# Redesigning a nanobody against a Triticinae pectinesterase, swap by swap

The target is a pectinesterase from Triticinae, shown here as a sequence that may be only one domain of it: MQNTYTIDNNTVPAVAAQVSGDRSAFYNCGFVGVQDTLNDQQGRHYYENCYLEGAVDFIFGHARSIFQGCTLWTCKLPSWKYQGFLTAQGRVLLSEDNGFVFKECTVDGVTPVYLGRGWRFCSTVIFYRTFLSNIIVPQGWDAWNAKGHETSLTMLESECTGPGSNRTGRVPWSRVASGTEVARFTDINYVSSDGWLGAQPH
The starting binder is a nanobody of 115 residues, numbered straight along the chain rather than by an antibody scheme: EVQLVESGGGLVQTGDSLRLSCAASGSETDFYFMAWFRQAPGKQRELVARVVLSDETGYADFAKVRFTISRDTAKQTVYLQMSSLRPEDTAVYYCAVLEDMMFYWGQGTQVTVSS

Structure prediction before any mutation:
Amino acid sequence: MQNTYTIDNNTVPAVAAQVSGDRSAFYNCGFVGVQDTLNDQQGRHYYENCYLEGAVDFIFGHARSIFQGCTLWTCKLPSWKYQGFLTAQGRVLLSEDNGFVFKECTVDGVTPVYLGRGWRFCSTVIFYRTFLSNIIVPQGWDAWNAKGHETSLTMLESECTGPGSNRTGRVPWSRVASGTEVARFTDINYVSSDGWLGAQPH
Amino acid sequence: EVQLVESGGGLVQTGDSLRLSCAASGSETDFYFMAWFRQAPGKQRELVARVVLSDETGYADFAKVRFTISRDTAKQTVYLQMSSLRPEDTAVYYCAVLEDMMFYWGQGTQVTVSS
């Protein structure tokens, strides 16, 4: 699937892909858009060695997903927007176990971005062993719809590298987590506890 | 069938320049996304630079100063001008296009930079 990507028109937010099926895996794929590039809507998903590009909430949804070894590229921000955001994860309740885990990824690009913003009160996004270039804004995270409820957000950075991993200026409610603390999210069983991933061709 | 043919690699000395080119064919429409990746021995393949149909370019951090990507859409060809080469730039360089969410890769061209 190829989105319409026009710079000279009013940039229309476009979904490059919507993934609603449980037990979905993508290897060596590319998802290119500007806003809402990947609707990681629901289910357990695994993305390996994929290229993802956008400027505003370009990975969003309610899925339980691991992104392994992916490149997250921030493209030129549309003229009608003022801020870029990598993610908008939609976990609503603490009893849910959905979230986005970026493991051994590279984040770079041309637009300064937040790592994520709180679409819902319990939004869950973890960057683990990920290179963060200097395009990560110092605040790192935006509470958005969870403003005043930041303690319910799970917005973690663990063992990240690069100039964008500098925590000077980070919002006080975000934190660095140890590898042990995030281990249940970074384990493949977070998305594949029933072994479905090993049973699929790839 | 999408096909990609890279050329321009070789053995050079530190400080030299090289220009890689890659001709793409096999699509009825222009390729929206064209890119160069590289893979050094023992390392994962990594993005070097990409260009889209609007001619918007993007570069990995290590390439931002020294490398320039460009495309000739009429020829469906993408170029990588590499300057001030260093031994750490030694790698196989792969041309890539994206069609229907799938990457298509060339066979790669070796760039070797001696000290």
């Amino acid at each position: 699937m190829q989105n319409t990507y026009t710079i000279d028109n009013n940039t229309v937010p476009a979904v490059a892909a919507q993934v609603s099926g449980d037990r979905s895996a993508f290897y060596n794929c590319g998802f290119v858009g500007v806003q809402d590039t990947l609707n990681d809507q629901q289910g357990r998903h695994y993305y390996e060695n994929c290229y993802l590009e956008g400027a505003v909430d370009f990975i969003f949804g309610h899925a339980r997903s691991i992104f392994q070894g992916c490149t997250l590229w921030t493209c030129k921000l549309p003229s009608w927007k003022y801020q870029g955001f990598l993610t908008a994860q939609g976990r609503v309740l603490l009893s849910e176990d959905n979230g986005f885990v970026f493991k051994e990824c590279t984040v770079d690009g041309v637009t300064p971005v937040y790592l994520g913003r709180g679409w819902r009160f319990c939004s869950t996004v973890i960057f683990y062993r990920t290179f963060l270039s200097n395009i990560i804004v110092p605040q790192g995270w935006d509470a958005w719809n969870a403003k005043g409820h930041e303690t319910s957000l799970t917005m973690l950075e663990s063992e990240c590298t690069g100039p964008g991993s500098n925590r000077t200026g980070r919002v006080p409610w975000s934190r660095v987590a140890s590898g042990t603390e995030v281990a249940r999210f970074t384990d493949i069983n977070y998305v594949s506890s029933d072994g479905w991933l090993g049973a699929q061709p790839h | 069938e999408v096909q990609l043919v890279e050329s321009g690699g070789g053995l050079v000395q530190t400080g030299d320049s090289l220009r890689l080119s890659c001709a793409a064919s096999g699509s009825e429409t222009d390729f929206y996304f064209m890119a160069w990746f590289r893979q050094a021995p023992g390392k994962q393949r990594e993005l070097v630079a990409r260009v889209v149909l609007s001619d918007e370019t993007g570069y990995a951090d290590f390439a931002k100063v020294r490398f320039t990507i460009s495309r000739d859409t009429a020829k469906q060809t993408v170029y990588l001008q590499m300057s001030s080469l260093r031994p750490e730039d030694t790698a196989v360089y792969y041309c890539a296009v994206l069609e229907d969410m799938m990457f298509y890769w060339g066979q790669g061209t070796q760039v070797t930079v001696s000290s």
Every structure and every verdict on binding below was computed from a modelled interface, and none was measured.

Round 1. The first round made four swaps: Arg50→Ala + Glu56→Gln + Tyr59→Arg in CDR2, and Asp100→Met in CDR3. In the starting design, the binder's Arg50 formed a salt bridge with the target's Glu53. Glu56 packed against Lys76 in a target loop, and its side chain hydrogen-bonded to that residue's backbone. Tyr59 only grazed Trp73, and Asp100 had no steady partner. The combination is predicted to be very harmful, so the starting design remained the baseline. The model could not place the variant reliably, leaving no new contacts to read. Losing the positive charge opposite Glu53 may have contributed, but four swaps made together cannot be separated.

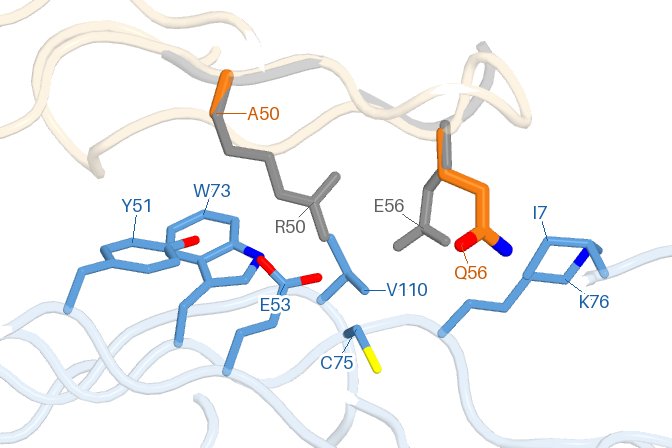
Close-up of Arg50→Ala and Glu56→Gln laid onto the earlier design's pose, with new side chains orange, old ones gray and target residues, including Glu53, Trp73 and Lys76, blue. In every panel, a dashed line is a polar contact in that particular model; the text counts only contacts that most of the models share.

Round 2. Next came a single swap in CDR1, Tyr32→Gly. The tyrosine made only light contact with the target's Tyr5 and Val32. The variant is expected to be a stronger binder than the starting design, and it became the new baseline. Gly32 itself did little, brushing Ile7, but the binder settled into a shifted pose. Perhaps removing a bulky ring that had gained little allowed the shift, though the contacts at this position do not prove it.

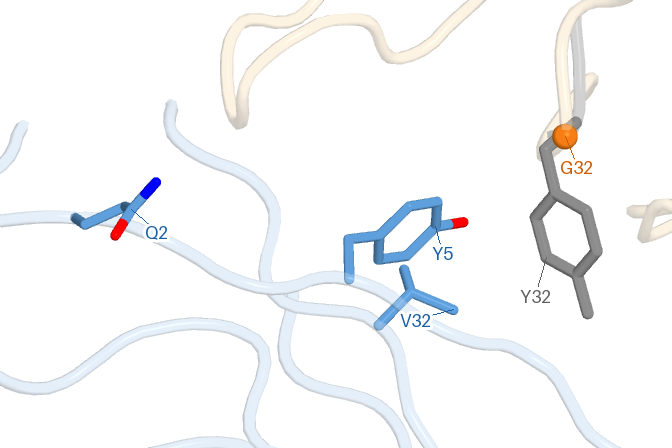
Close-up of Tyr32→Gly, with the target's Gln2, Tyr5 and Val32.

Round 3. Four swaps were then made on the Gly32 design: Gly32→Met + Arg50→Leu + Gly58→Tyr + Tyr59→Leu. Arg50 still held its salt bridge to Glu53, while Gly32 touched Ile7 lightly and both Gly58 and Tyr59 skimmed Trp73. Together the swaps are expected to hurt binding badly, and the baseline was kept. Again the model gave no dependable placement. Leucine cannot pair with the charge on Glu53, which is one plausible cause, but the other three changes could share the blame.

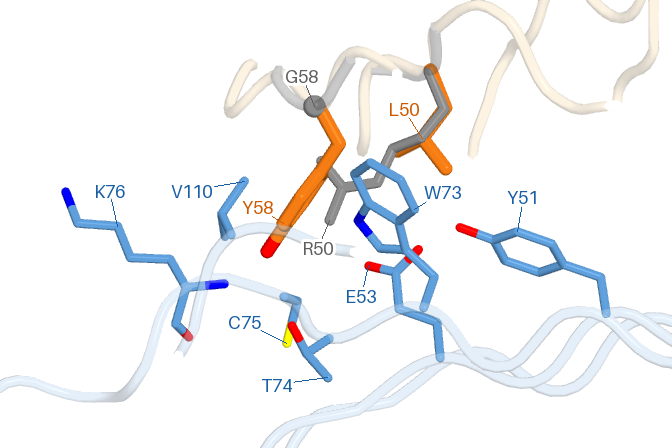
Close-up of Arg50→Leu and Gly58→Tyr laid onto the earlier design's pose, with the target's Glu53, Trp73 and Lys76 among the residues drawn.

Round 4. The swap here was Met101→Gly, in CDR3. Met101 packed on the target's Asn3 and Phe31, and its backbone paired with that of Gly30 in a target strand. Removing the side chain is predicted to be harmless, with no real change in binding, and the baseline was not replaced. Gly101 only grazed Gln2 and Gly30. The pose moved, however, and the binder's Phe37 and Leu47 now packed on Tyr51. Those new hydrophobic contacts may have made up for the lost ones.

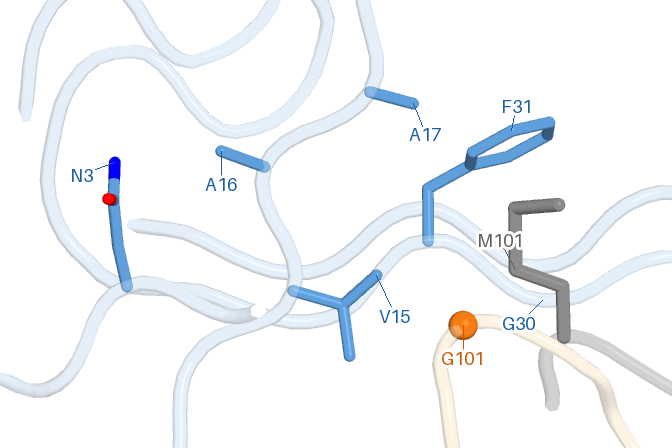
Close-up of Met101→Gly, with the target's Asn3, Gly30 and Phe31 among the residues drawn.

Round 5. Phe103→Leu changed another CDR3 residue. The phenylalanine packed on Cys29, Gly30 and Tyr51 of the target. With leucine in its place, the design is predicted to be a much stronger binder, and it was carried forward as the baseline. The backbone of Leu103 hydrogen-bonded to both the backbone and the side chain of Asn28, while its side chain packed on Asn28 and Cys29. The binder's Trp105 also gained a hydrogen bond to Asn28. A smaller hydrophobic side chain may have let this stretch sit closer to the polar Asn28.

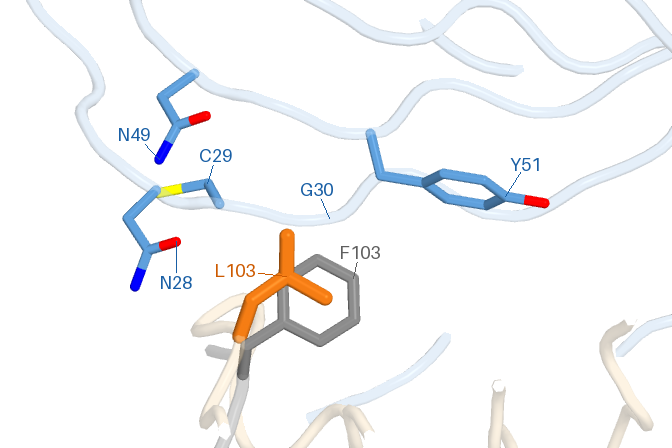
Close-up of Phe103→Leu, with the target's Asn28, Cys29 and Tyr51 among the residues drawn.

Round 6. Four swaps went in together: Phe33→Leu in CDR1, Val52→Leu + Gly58→Ala in CDR2, and Met102→Val in CDR3. Phe33 packed on the target's Val32 and Tyr51; the other three made only light contacts, Val52 with Val32 and Glu53, Gly58 with Trp73 and Val110, and Met102 with residues 27 to 29. As a set, they are predicted to be helpful, and the result became the baseline. Leu33 kept its packing on Tyr51, and Ala58 now packed on Trp73. Elsewhere, Phe37 reached Thr71, Gln44 hydrogen-bonded to the backbone of Cys105, and Met101 packed on Met1. In exchange, Glu56 lost its packing on Lys76, and two hydrogen bonds to Asn28 disappeared. Ala58's small hydrophobic side chain suits Trp73, but no single swap can claim the gain.

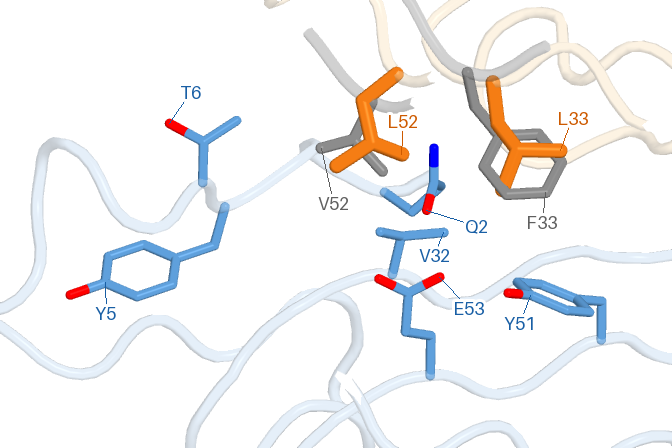
Close-up of Phe33→Leu and Val52→Leu, with the target's Val32, Tyr51 and Glu53 among the residues drawn.

Round 7. Arg50→Glu tested the salt bridge on its own, reversing the charge that faced the target's Glu53. This variant is expected to be a much weaker binder, so the baseline stood. Glu50 found a hydrogen bond to Tyr51 but sat close to Glu53, and Met101 lost its packing on Phe31. Repulsion between two negative charges is the likely reason.

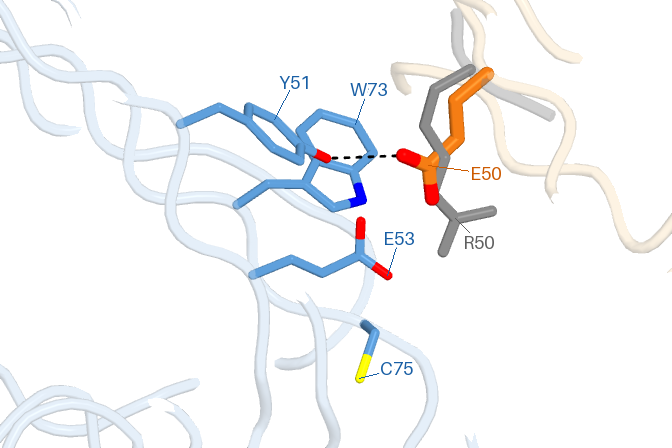
Close-up of Arg50→Glu, with the target's Tyr51, Glu53, Trp73 and Cys75.

Round 8. Leu98→Phe enlarged a CDR3 side chain that packed on the target's Gly30. The swap is predicted to be severely harmful, and the baseline was retained. Yet Phe98 still packed on Gly30, so the contacts do not explain the drop. The extra bulk of the ring may fit poorly, but that is only a guess.

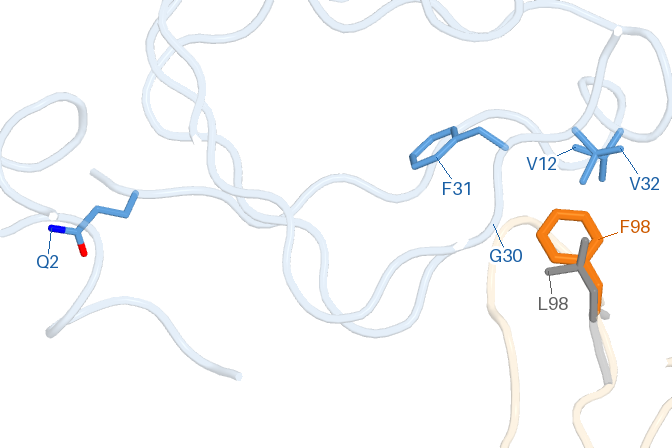
Close-up of Leu98→Phe, with the target's Gly30, Phe31 and Val32 among the residues drawn.

Round 9. The same position then went the other way, with Leu98→Gly removing the side chain that lay against Gly30. Binding is expected to suffer greatly, and the baseline did not change. Gly98 had no steady contact and the pose shifted. The binder's Ala60 now packed on Trp73, and Met101 exchanged Met1 for Ile7. These new contacts evidently did not compensate in the prediction, perhaps because a hydrophobic anchor was gone.

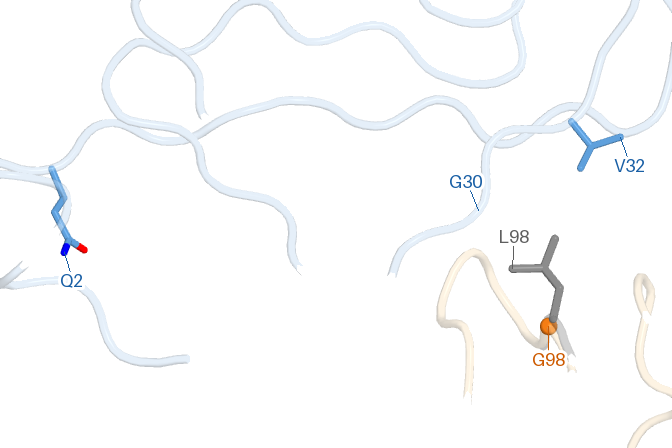
Close-up of Leu98→Gly, with the target's Gln2, Gly30 and Val32.

Round 10. This round combined Arg50→Ser + Tyr59→Phe + Leu98→Phe + Leu103→Glu. Arg50 bridged to Glu53, Tyr59 skimmed Trp73 and Val110, and Leu98 packed on Gly30. Leu103 packed on Asn28, Cys29 and Tyr51 while pairing backbone to backbone with Asn28. The variant is predicted to bind far more weakly, and the baseline held. No trustworthy pose emerged. Leu98→Phe had already looked harmful alone; a charged glutamate in place of a packed leucine may have added to the damage.

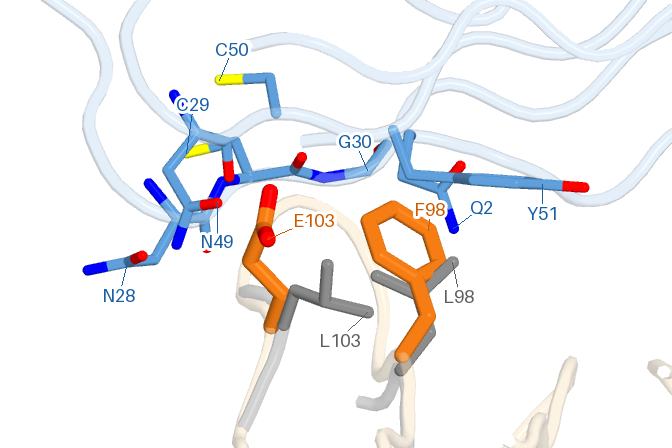
Close-up of Leu98→Phe and Leu103→Glu laid onto the earlier design's pose, with the target's Asn28, Gly30 and Tyr51 among the residues drawn.

Round 11. Glu56→Trp placed a large aromatic side chain in CDR2, where the glutamate had lightly touched the target's Ile7 and Lys76. The swap is expected to hurt binding a great deal, leaving the baseline in place. Trp56 packed on Asp8 instead. A bulky, mostly hydrophobic ring against a charged aspartate is a poor exchange for an acid near a lysine, which may account for the result.

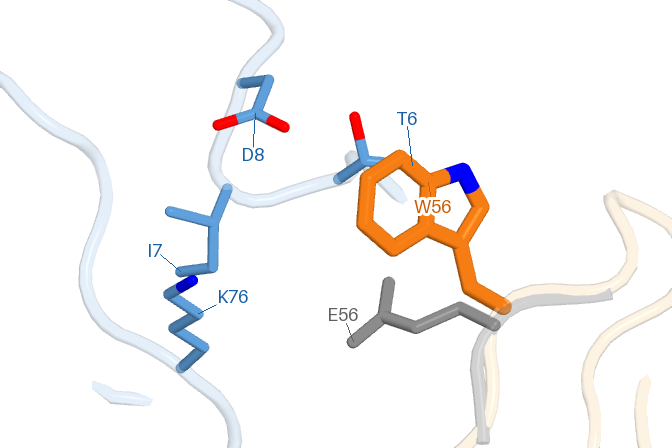
Close-up of Glu56→Trp, with the target's Thr6, Ile7, Asp8 and Lys76.

Round 12. Four swaps were joined: Arg50→Leu + Ser54→Ala + Tyr59→Leu + Met101→Leu. Arg50 held Glu53, whereas Ser54 barely met Thr6 and Tyr59 only skimmed Trp73 and Val110. Met101 packed on Met1, Gln2, Phe26 and Phe31, with its backbone paired to Gly30. A much weaker binder is predicted, and the baseline survived. The model again offered no reliable pose. Loss of the arginine's charge is a reasonable suspect, though the set does not isolate it.

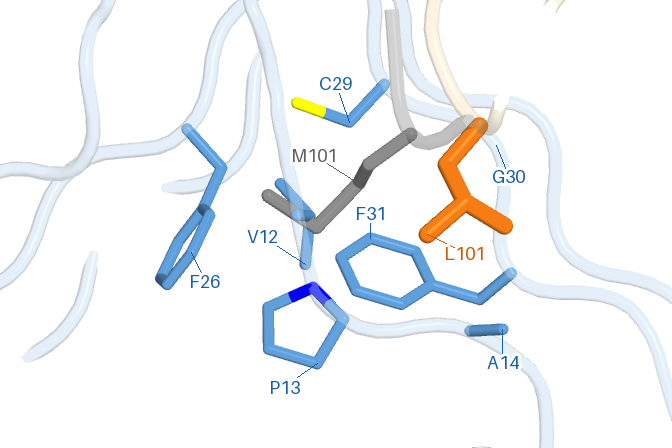
Close-up of Met101→Leu, with the target's Phe26, Gly30 and Phe31 among the residues drawn.

Round 13. Arg50→Ser was tried alone, replacing the salt-bridging arginine with a short, uncharged side chain. It is predicted to be highly harmful, and the baseline was unchanged. Ser50 made no steady contact with the target, and Met101 lost its packing on Met1. Serine is polar but carries no charge to answer Glu53, the probable cause.

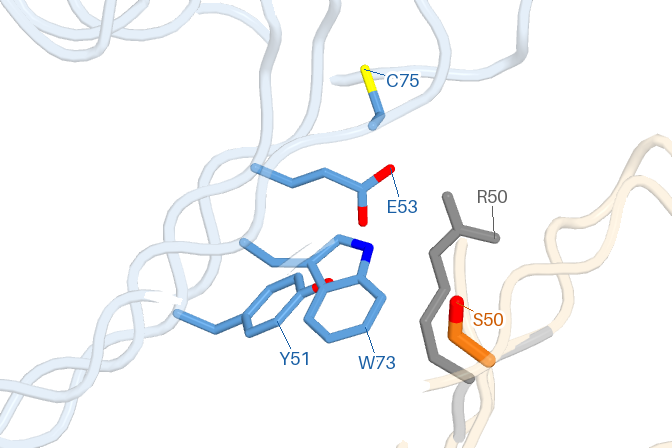
Close-up of Arg50→Ser, with the target's Tyr51, Glu53, Trp73 and Cys75.

Round 14. Met101→Asn exchanged a hydrophobic side chain for a polar one at the position packed on Met1, Gln2, Phe26 and Phe31. Predicted binding was about the same, so the baseline was not displaced. The packing went, but the backbone pairing with Gly30 stayed, and the Asn101 side chain added a hydrogen bond to the backbone of Gly30. That bond may have offset the lost packing.

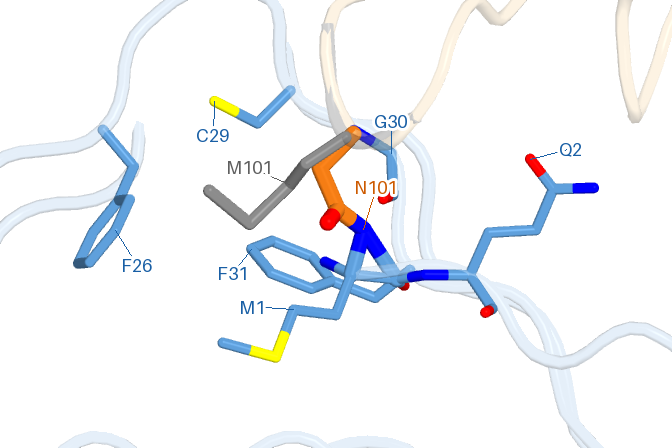
Close-up of Met101→Asn, with the target's Met1, Phe26, Gly30 and Phe31 among the residues drawn.

Round 15. Met101→Thr put a smaller side chain at the same place. This too is expected to be harmless, neither helping nor hurting noticeably, and the baseline carried on. Thr101 kept only the backbone pairing with Gly30. The methionine's packing, extensive as it looked, seems to count for little in the prediction.

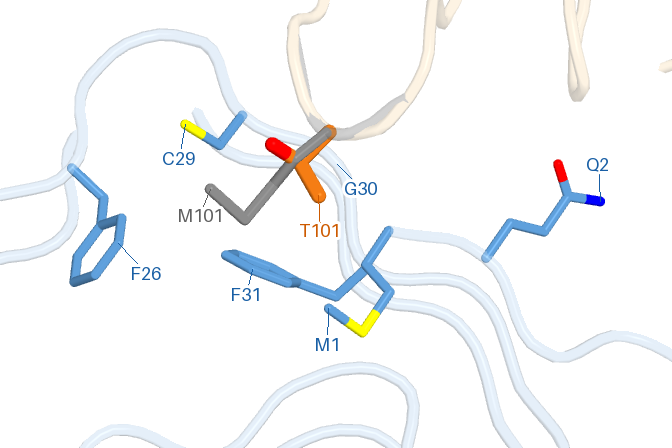
Close-up of Met101→Thr, with the target's Met1, Phe26, Gly30 and Phe31 among the residues drawn.

Round 16. The swaps were Gly32→Leu + Arg50→His + Leu52→Phe + Leu103→Ile. Gly32 had no steady contact, Arg50 bridged to Glu53, Leu52 made light contacts, and Leu103 packed on Asn28, Cys29 and Tyr51. The group is predicted to be strongly harmful, and the baseline stayed put. His50 hydrogen-bonded to Tyr51 and Glu53, Phe52 packed on Val32, and Ile103 kept its predecessor's contacts and added Gly30. Met101, however, lost Met1. Histidine is a weaker positive partner than arginine, which may matter, but the contacts do not settle which swap did the harm.

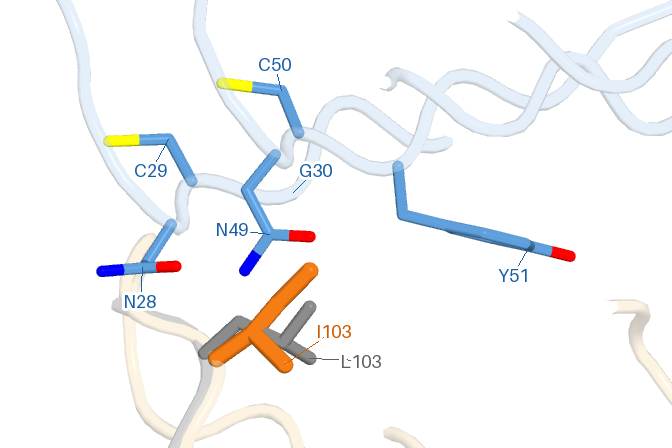
Close-up of Leu103→Ile, with the target's Asn28, Cys29 and Tyr51 among the residues drawn.

The best design overall was therefore the one from round 6, carrying Tyr32→Gly, Phe103→Leu, Phe33→Leu, Val52→Leu, Gly58→Ala and Met102→Val. It is predicted to be a far stronger binder than the starting design: EVQLVESGGGLVQTGDSLRLSCAASGSETDFGLMAWFRQAPGKQRELVARVLLSDETAYADFAKVRFTISRDTAKQTVYLQMSSLRPEDTAVYYCAVLEDMVLYWGQGTQVTVSS

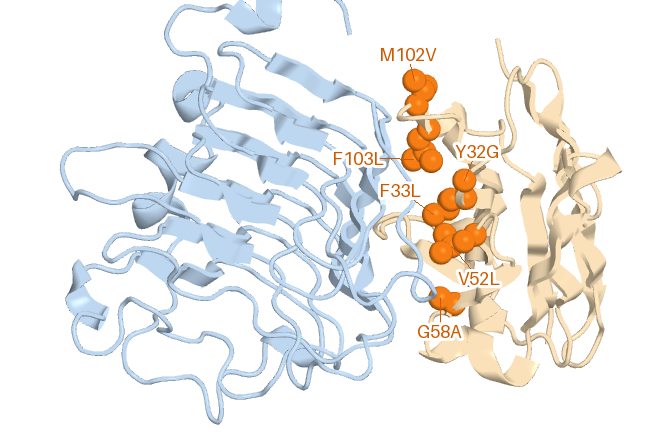
The whole final complex, with the target pale blue, the binder pale orange and the side chains that differ from the start shown as orange spheres.

What does this target want from a binder? Above all, the predictions favor arginine at position 50, facing Glu53. Serine and glutamate each failed there alone, and alanine, leucine and histidine appeared only in failed combinations. Position 98 favors leucine against Gly30, since both a larger ring and no side chain were predicted to be harmful. At 103, leucine beside Asn28 and Cys29 is favored over phenylalanine; glutamate and isoleucine remain unresolved because they came with other swaps. Position 101 is tolerant: glycine, asparagine and threonine all matched methionine, while leucine was never tested alone.

Around these positions, small side chains look useful. Glycine is favored over tyrosine at 32, and leucine at 33 and alanine at 58, near Tyr51 and Trp73, belong to a helpful set whose members were not separated. At 56, tryptophan is best avoided near Asp8 and Lys76. The predictions thus favor keeping the charge pair and the snug leucines, and making any further changes singly, so that each effect can be read.